A lone histidine, on a loop just past two strand cysteines, marks the binding site on this GIY-YIG domain-containing protein. The binder is a nanobody, numbered sequentially along its chain rather than by an antibody scheme. All structures and outcomes here are computational predictions, and none comes from an assay.

Target: MTQTPTPSLWLVYMVCCHDGSLYTGITNDLSKRLLAHNAGTASRYTRSRLPVVLAYKESQPTRGKALQREAALKKMSRPQKDRLASPAKT

Starting nanobody: QVQLVESGGGVVQPGRSLRLSCAASGFTSDRYLMGWYRQAPGKQRELVASIDYIVGGANYADSVKGRFTISRDNSKNTMYLQMNSLKPEDTAVYYCARYDAIYSGTPRLKDYWGQGTQVTVSS

The two are predicted to dock like this:
């Protein structure tokens, strides 16, 4: 082997659906994943609630860490999720 | 005051091209999606193409895929729809739409619509 593989960049994200609900997922290609959501091919949940807009993202070093963080975000109360997704406090 | 201003509609022969523009002003959210919708007489409004401002990806209705291209010019806050190989079934009022993520206690999408511009494709 002459090179080590380039590590994947994993993200945990939330999208805001048209009805105001939040969807949490992970991806290593956010552009491709959001395209799939708005095409109606990513999730039954979001397919019935289009369009969706990115509300929050954070990087994770591995898929396993992203899955752990995704699970943690899914357990948050709605007010906790809203605070996390807020762009700024002032 | 927010504003979406559409232009570029008109009457053209089949097989020709048109370019629609949507200039956006007064918006403060940096998390939004924009798109073009159309409504033909007696039909429901349908999505034509959309583009996510954050990630830059585009989606297209199957009926326009390969013929229409959505794009943006961030420096002018303008979205475009290049419509090539126009067909009579493309005749409709075309609307610019914008969906902003709103964070006022509970996240939601606020939608904004332009006035519409008529596109007529006839021989």
């Amino acid at each position: 082997m002459t090179q080590t593989p380039t590590p994947s960049l994993w993200l945990v994200y939330m999208v805001c659906c048209h009805d105001g609900s939040l969807y949490t997922g992970i991806t290593n290609d956010l552009s491709k994943r959001l395209l799939a959501h708005n095409a109606g091919t990513a999730s039954r949940y979001t397919r019935s609630r289009l369009p969706v807009v990115l509300a929050y993202k954070e990087s994770q070093p591995t898929r396993g860490k992203a899955l752990q963080r995704e699970a943690a975000l899914k357990k948050m109360s709605r007010p906790q999720k809203d605070r996390l997704a807020s762009p700024a406090k002032t | 005051q927010v504003q979406l201003v559409e232009s570029g509609g008109g009457v053209v022969q089949p097989g020709r091209s048109l370019r629609l523009s949507c200039a956006a002003s007064g918006f403060t959210s940096d998390r939004y999606l924009m798109g073009w919708y159309r409504q033909a007489p007696g039909k429901q409004r349908e999505l034509v193409a959309s583009i996510d401002y954050i990630v830059g990806g585009a989606n297209y209705a199957d009926s326009v895929k390969g013929r229409f291209t959505i794009s943006r010019d961030n420096s002018k806050n303008t979205m475009y729809l290049q419509m090539n190989s126009l067909k009579p079934e493309d005749t409709a009022v075309y609307y610019c739409a914008r969906y902003d993520a709103i964070y006022s206690g509970t996240p939601r999408l606020k939608d904004y619509w332009g006035q519409g511009t008529q596109v007529t494709v006839s021989s």

Each round makes substitutions in the reference, the best binder so far, and is compared with it.

## Round 1

Q: What does R31W+D111L, spanning CDR1 and CDR3, do?

A: The modelled interface deteriorates. Binder R31 hydrogen-bonds to the backbone of target A55 and A85, whereas tryptophan only rests against L54, A55, Y56 and P87. Binder positions 111 and 99 also lose touch with target H18, so the cause cannot be isolated.

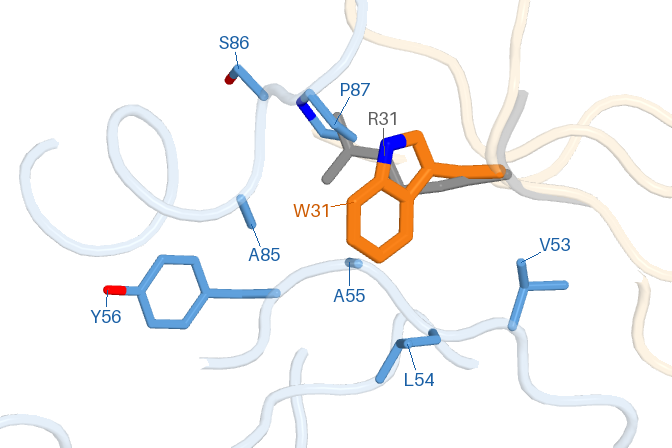
R31W, old side chain gray and new orange, with target A55, Y56 and A85 in blue. These views use one predicted model apiece and draw its polar contacts as dashes; the discussion ignores those that don't recur across predictions.

## Round 2

Q: How does R31V+I54D fare?

A: The pair is computed to be unfavorable. Valine cannot make arginine's hydrogen bonds and merely grazes target V53 and L54. CDR2 position 54 skims target L54 either way, although its new charge could also contribute.

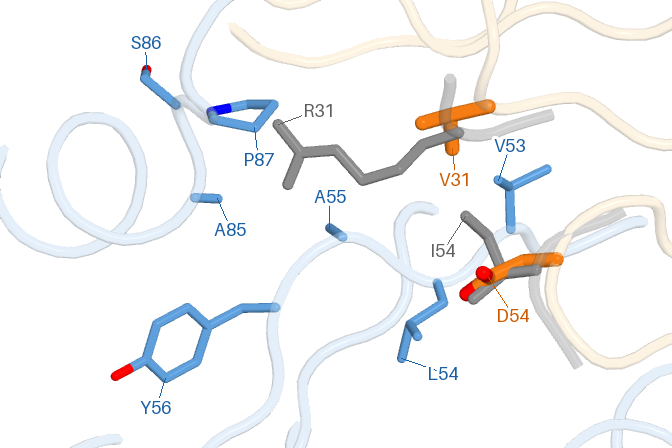
R31V+I54D near target V53, L54 and A55.

## Round 3

Q: What follows from R31N+S104G?

A: The modelled interface holds level, and the reference stays. Binder N31 hydrogen-bonds to the backbone of target L54, perhaps compensating for arginine's lost bonds. Binder position 104 has no lasting contact in either form, and L109 leaves target C16.

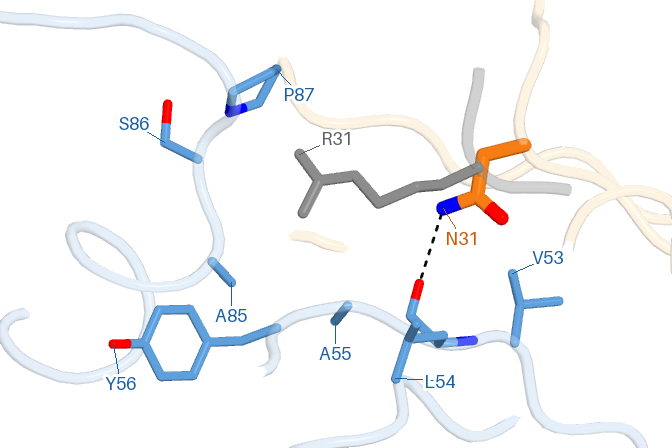
R31N near target L54, A55 and A85.

## Round 4

Q: Does T106R in CDR3 matter?

A: It is computed to be about neutral and is not kept. Threonine brushes target R78 and D82, while arginine lies against R78. Repulsion between like charges may cancel the added packing.

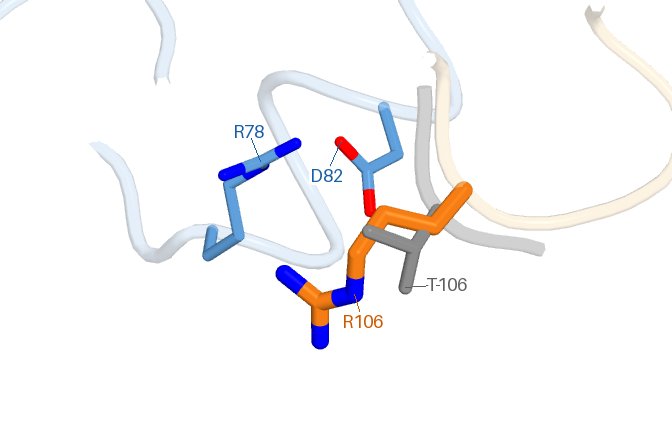
T106R with target R78 and D82.

## Round 5

Q: What happens with N59W in CDR2?

A: The modelled interface deteriorates. Asparagine hydrogen-bonds to the backbone of target L35 and nestles against L35 and A39 on a helix. The tryptophan variant cannot be placed reliably, so crowding and a lost bond are only plausible explanations.

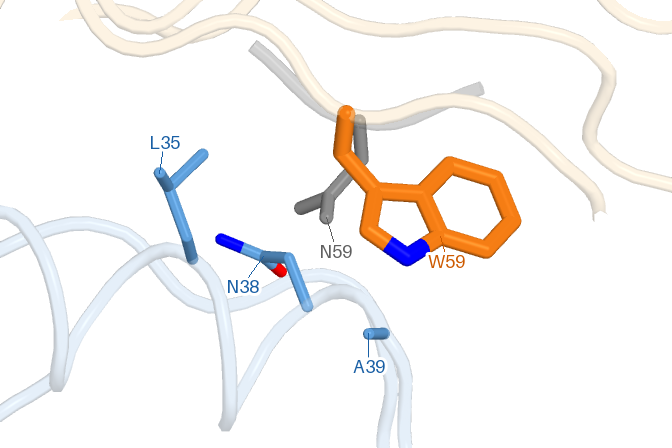
N59W with target L35, N38 and A39.

## Round 6

Q: How does G105N in CDR3 compare?

A: The prediction is essentially unchanged, so glycine stays. It only skims target D82, and asparagine finds no lasting partner, suggesting that little depends on this side chain.

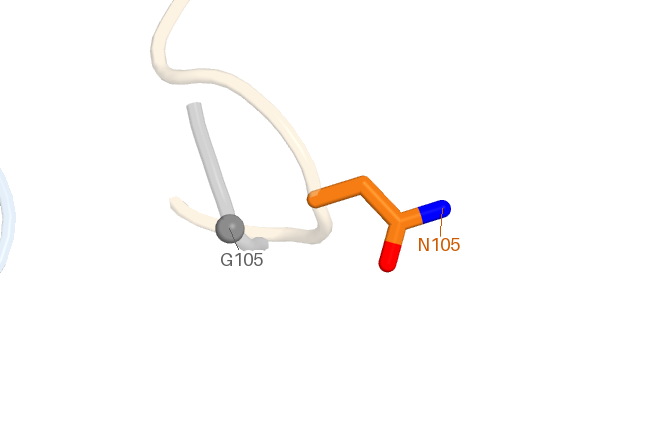
G105N, with no target residue close enough to show.

## Round 7

Q: What is the effect of G57I in CDR2?

A: It is computed to be unfavorable. Glycine hardly reaches target L35, while isoleucine presses against S31 and L35. However, binder N59 shifts its hydrogen bond from the backbone of target L35 to that of N38, and binder P107 loses its bond to target R78. The added bulk may displace the nanobody.

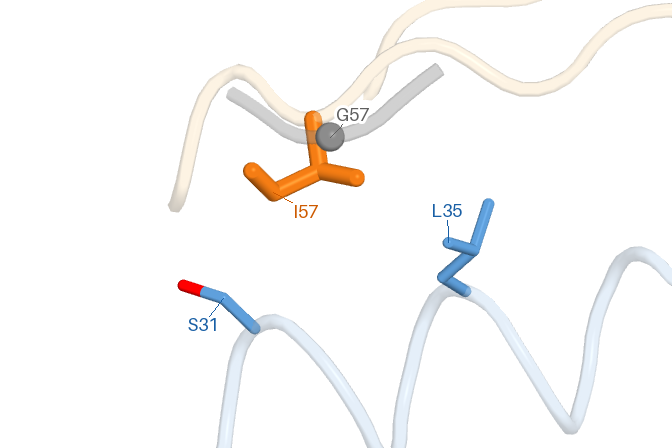
G57I beside target S31 and L35.

## Round 8

Q: What comes of P107Y in CDR3?

A: The modelled interface improves greatly, making this the reference. Proline contacts target L22 and D82, with a backbone hydrogen bond to R78. Tyrosine keeps that bond, adds a backbone bond to target D82, lies against A55 and A85, and hydrogen-bonds to A85's backbone. Replacing proline frees a backbone NH and relaxes the loop's geometry, which may explain the gain.

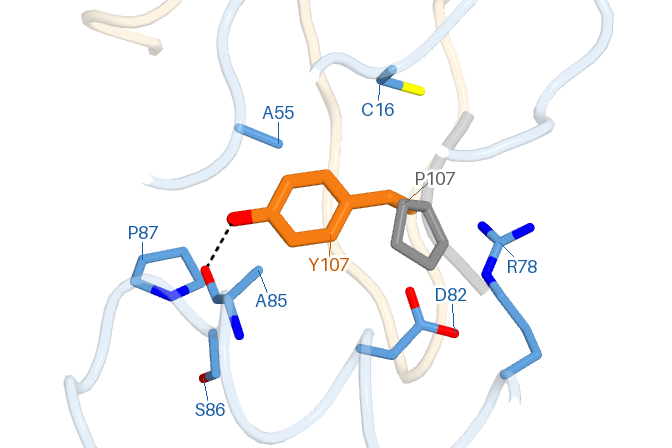
P107Y among target A55, R78, D82 and A85.

## Round 9

Q: Where does R31K+Y107V land?

A: The pair is computed to be strongly unfavorable. In the reference, binder R31 bonds to the backbone of target A55, and binder Y107 engages the helix carrying target R78, D82 and A85. The variant yields no dependable arrangement, so contacts cannot explain the drop or apportion it.

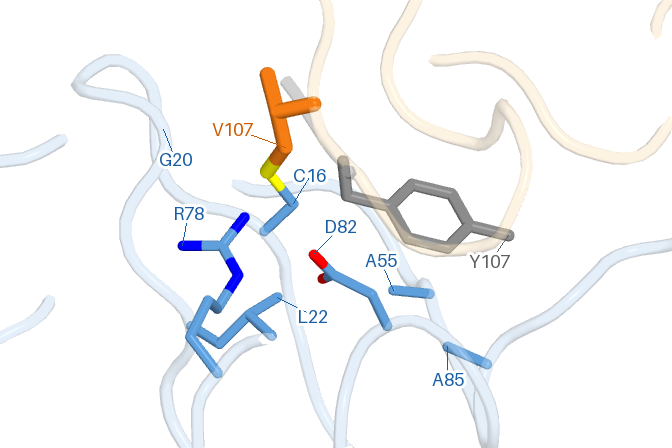
Y107V near target L22, R78 and D82.

## Round 10

Q: How does R31Y perform?

A: The modelled interface deteriorates. Tyrosine leans on target L54 and A55 but lacks arginine's hydrogen bond to the A55 backbone. This single substitution suggests that aromatic packing is a poor replacement for that polar link.

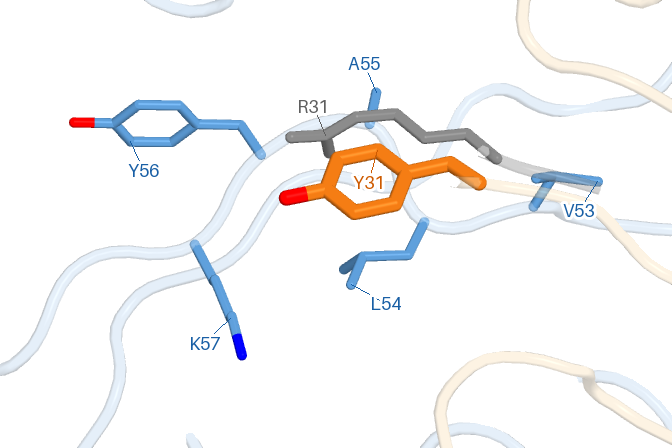
R31Y beside target L54 and A55.

## Round 11

Q: What does Y99L in CDR3 bring?

A: The modelled interface deteriorates sharply. Tyrosine sits against the target loop residues H18 and P51, whereas the leucine variant has no trustworthy placement. A flat aromatic face probably suits those two rings better than a shorter, branched chain.

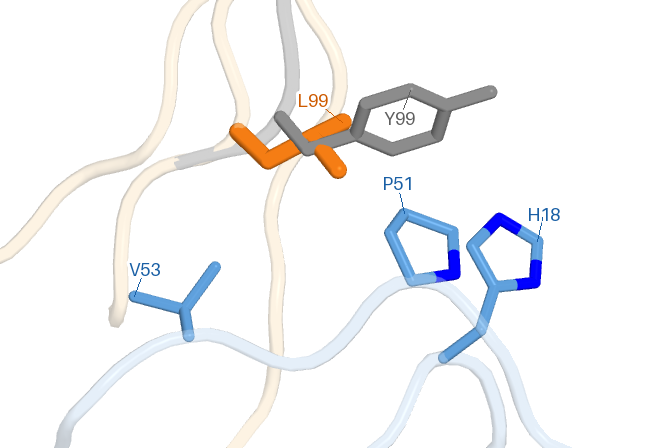
Y99L with target H18, P51 and V53.

## Round 12

Q: How does D52L+G56D in CDR2 turn out?

A: It is computed to be favorable, and both substitutions carry forward. Binder L52 settles against target L34, which aspartate scarcely reached, while binder D56 grazes target S31 and L35. Binder V55 gives up contact with target L30 and a backbone bond to S31. The hydrophobic leucine pairing is a likely benefit, but neither substitution is tested alone.

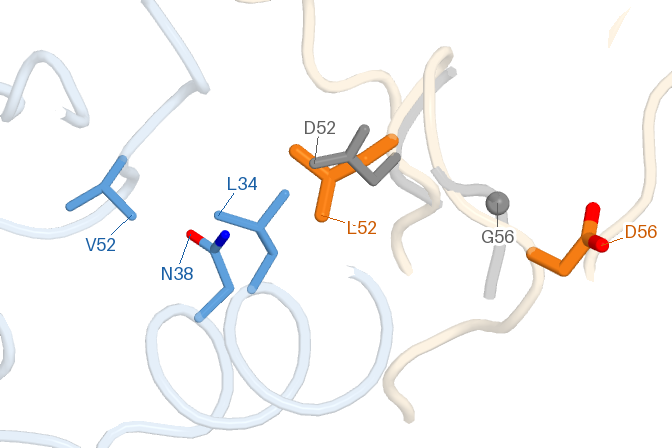
D52L+G56D near target L34, N38 and V52.

## Round 13

Q: What results from D111E?

A: The modelled interface is about as good as before, and the reference stands. The longer glutamate hydrogen-bonds to target H18, where aspartate has no persistent contact. The cost of ordering and desolvating it may offset that bond.

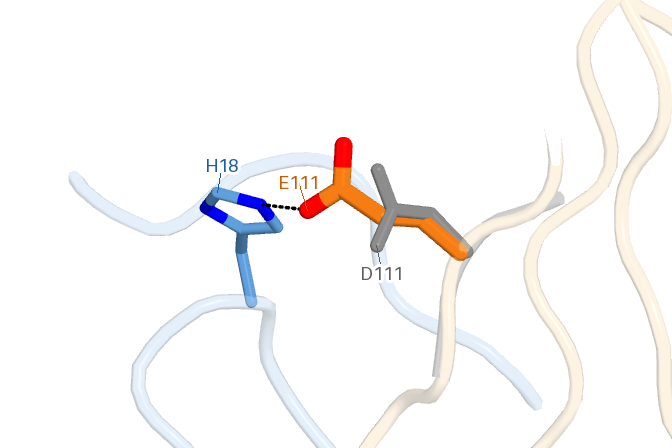
D111E beside target H18.

## Round 14

Q: What does Y107V do alone?

A: It is computed to be roughly neutral, and tyrosine stays. Valine keeps the backbone hydrogen bonds to target R78 and D82, trading contacts with A55 and A85 for C16, L22 and D82. The aromatic ring thus seems dispensable. This points toward R31K, or the combination, in round 9, although the reference has since changed.

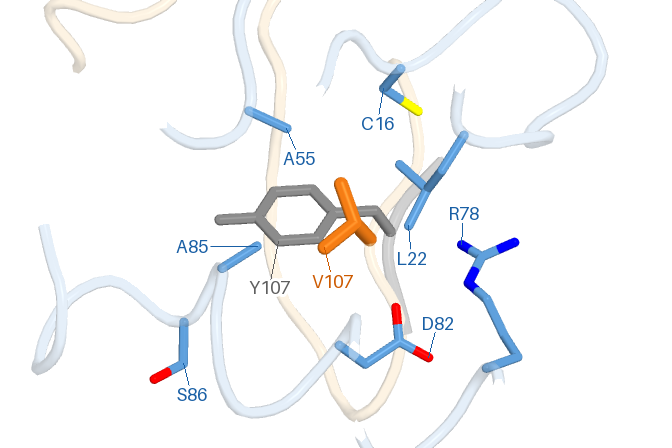
Y107V among target C16, L22, R78 and D82.

## Round 15

Q: How does the design respond to A101L in CDR3?

A: The modelled interface improves, giving a new reference. Alanine touches target V53, while leucine reaches C16 and A55, probably covering the hydrophobic strand surface more fully. Target D82 and S86 exchange packing with binder Y103 for Y107, and binder L33 leaves target N38.

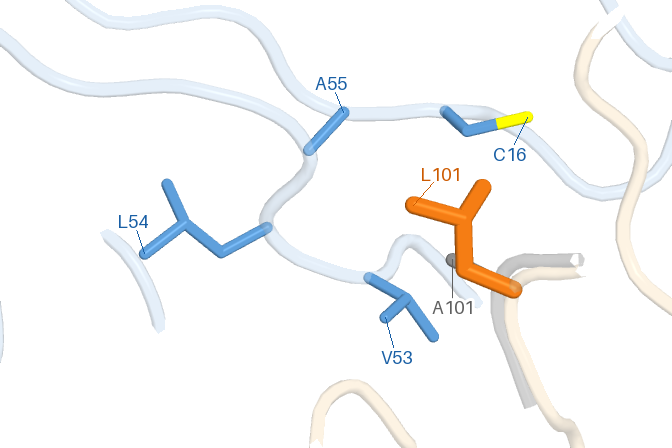
A101L with target C16, V53 and A55.

## Round 16

Q: What is the outcome of Y107Q+L109W?

A: The pair is computed to be highly unfavorable. Binder L109 contacts target C16, C17 and V53, and tryptophan adds H18, P51, V52 and a hydrogen bond to C17's backbone. Glutamine retains tyrosine's links to target R78 and A85 and gains hydrogen bonds to D82, but loses packing against D82 and S86. These contacts do not explain so large a drop, and neither substitution is isolated.

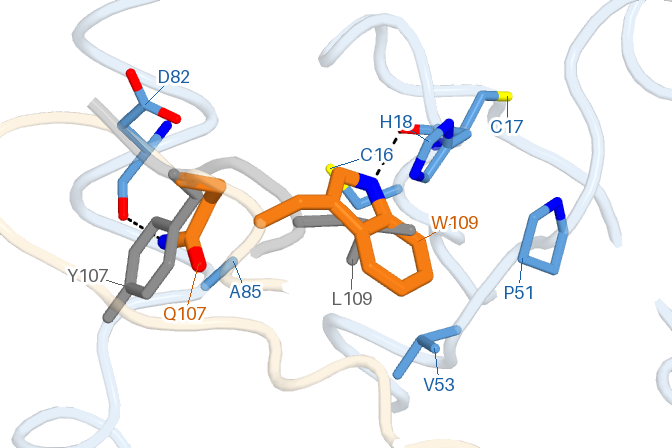
Y107Q+L109W near target C17, H18, P51 and D82.

## What the target wants

The best design carries D52L+G56D+A101L+P107Y, and its confidently modelled interface is far better than the starting one.

Final nanobody: QVQLVESGGGVVQPGRSLRLSCAASGFTSDRYLMGWYRQAPGKQRELVASILYIVDGANYADSVKGRFTISRDNSKNTMYLQMNSLKPEDTAVYYCARYDLIYSGTYRLKDYWGQGTQVTVSS

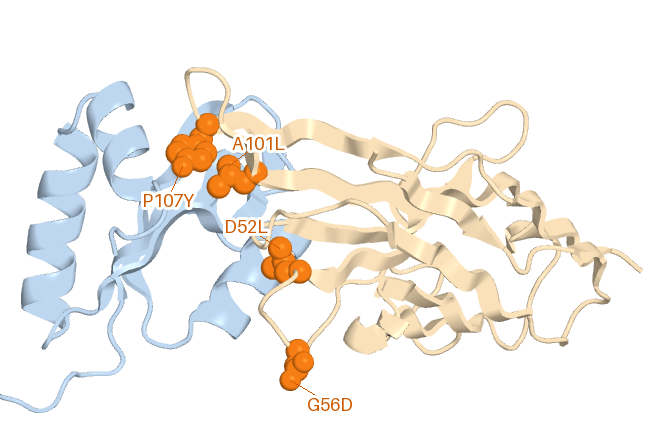
The final complex, target pale blue and binder pale orange, with side chains that differ from the start as orange spheres.

In CDR3, the predictions favor aromatic Y99 against target H18 and P51, and leucines at 101 and 109 over the strands bearing target C16, V53 and A55. Binder position 107 suits tyrosine or valine, with its backbone bonded to target R78. Neighboring binder T106 hydrogen-bonds to target R78 and D82 in the final model.

In CDR1 and CDR2, they favor side chains that hydrogen-bond to the target's backbone: arginine (or possibly asparagine) at 31 and asparagine at 59. Binder L52, tested only alongside D56, supplies hydrophobic contact with target L34.

The predictions argue against binders with proline at 107, aromatics at 31, leucine at 99, added bulk at 57 or 59, or the pairs R31V+I54D, R31K+Y107V and Y107Q+L109W. Extra contacts alone do not ensure a better modelled interface.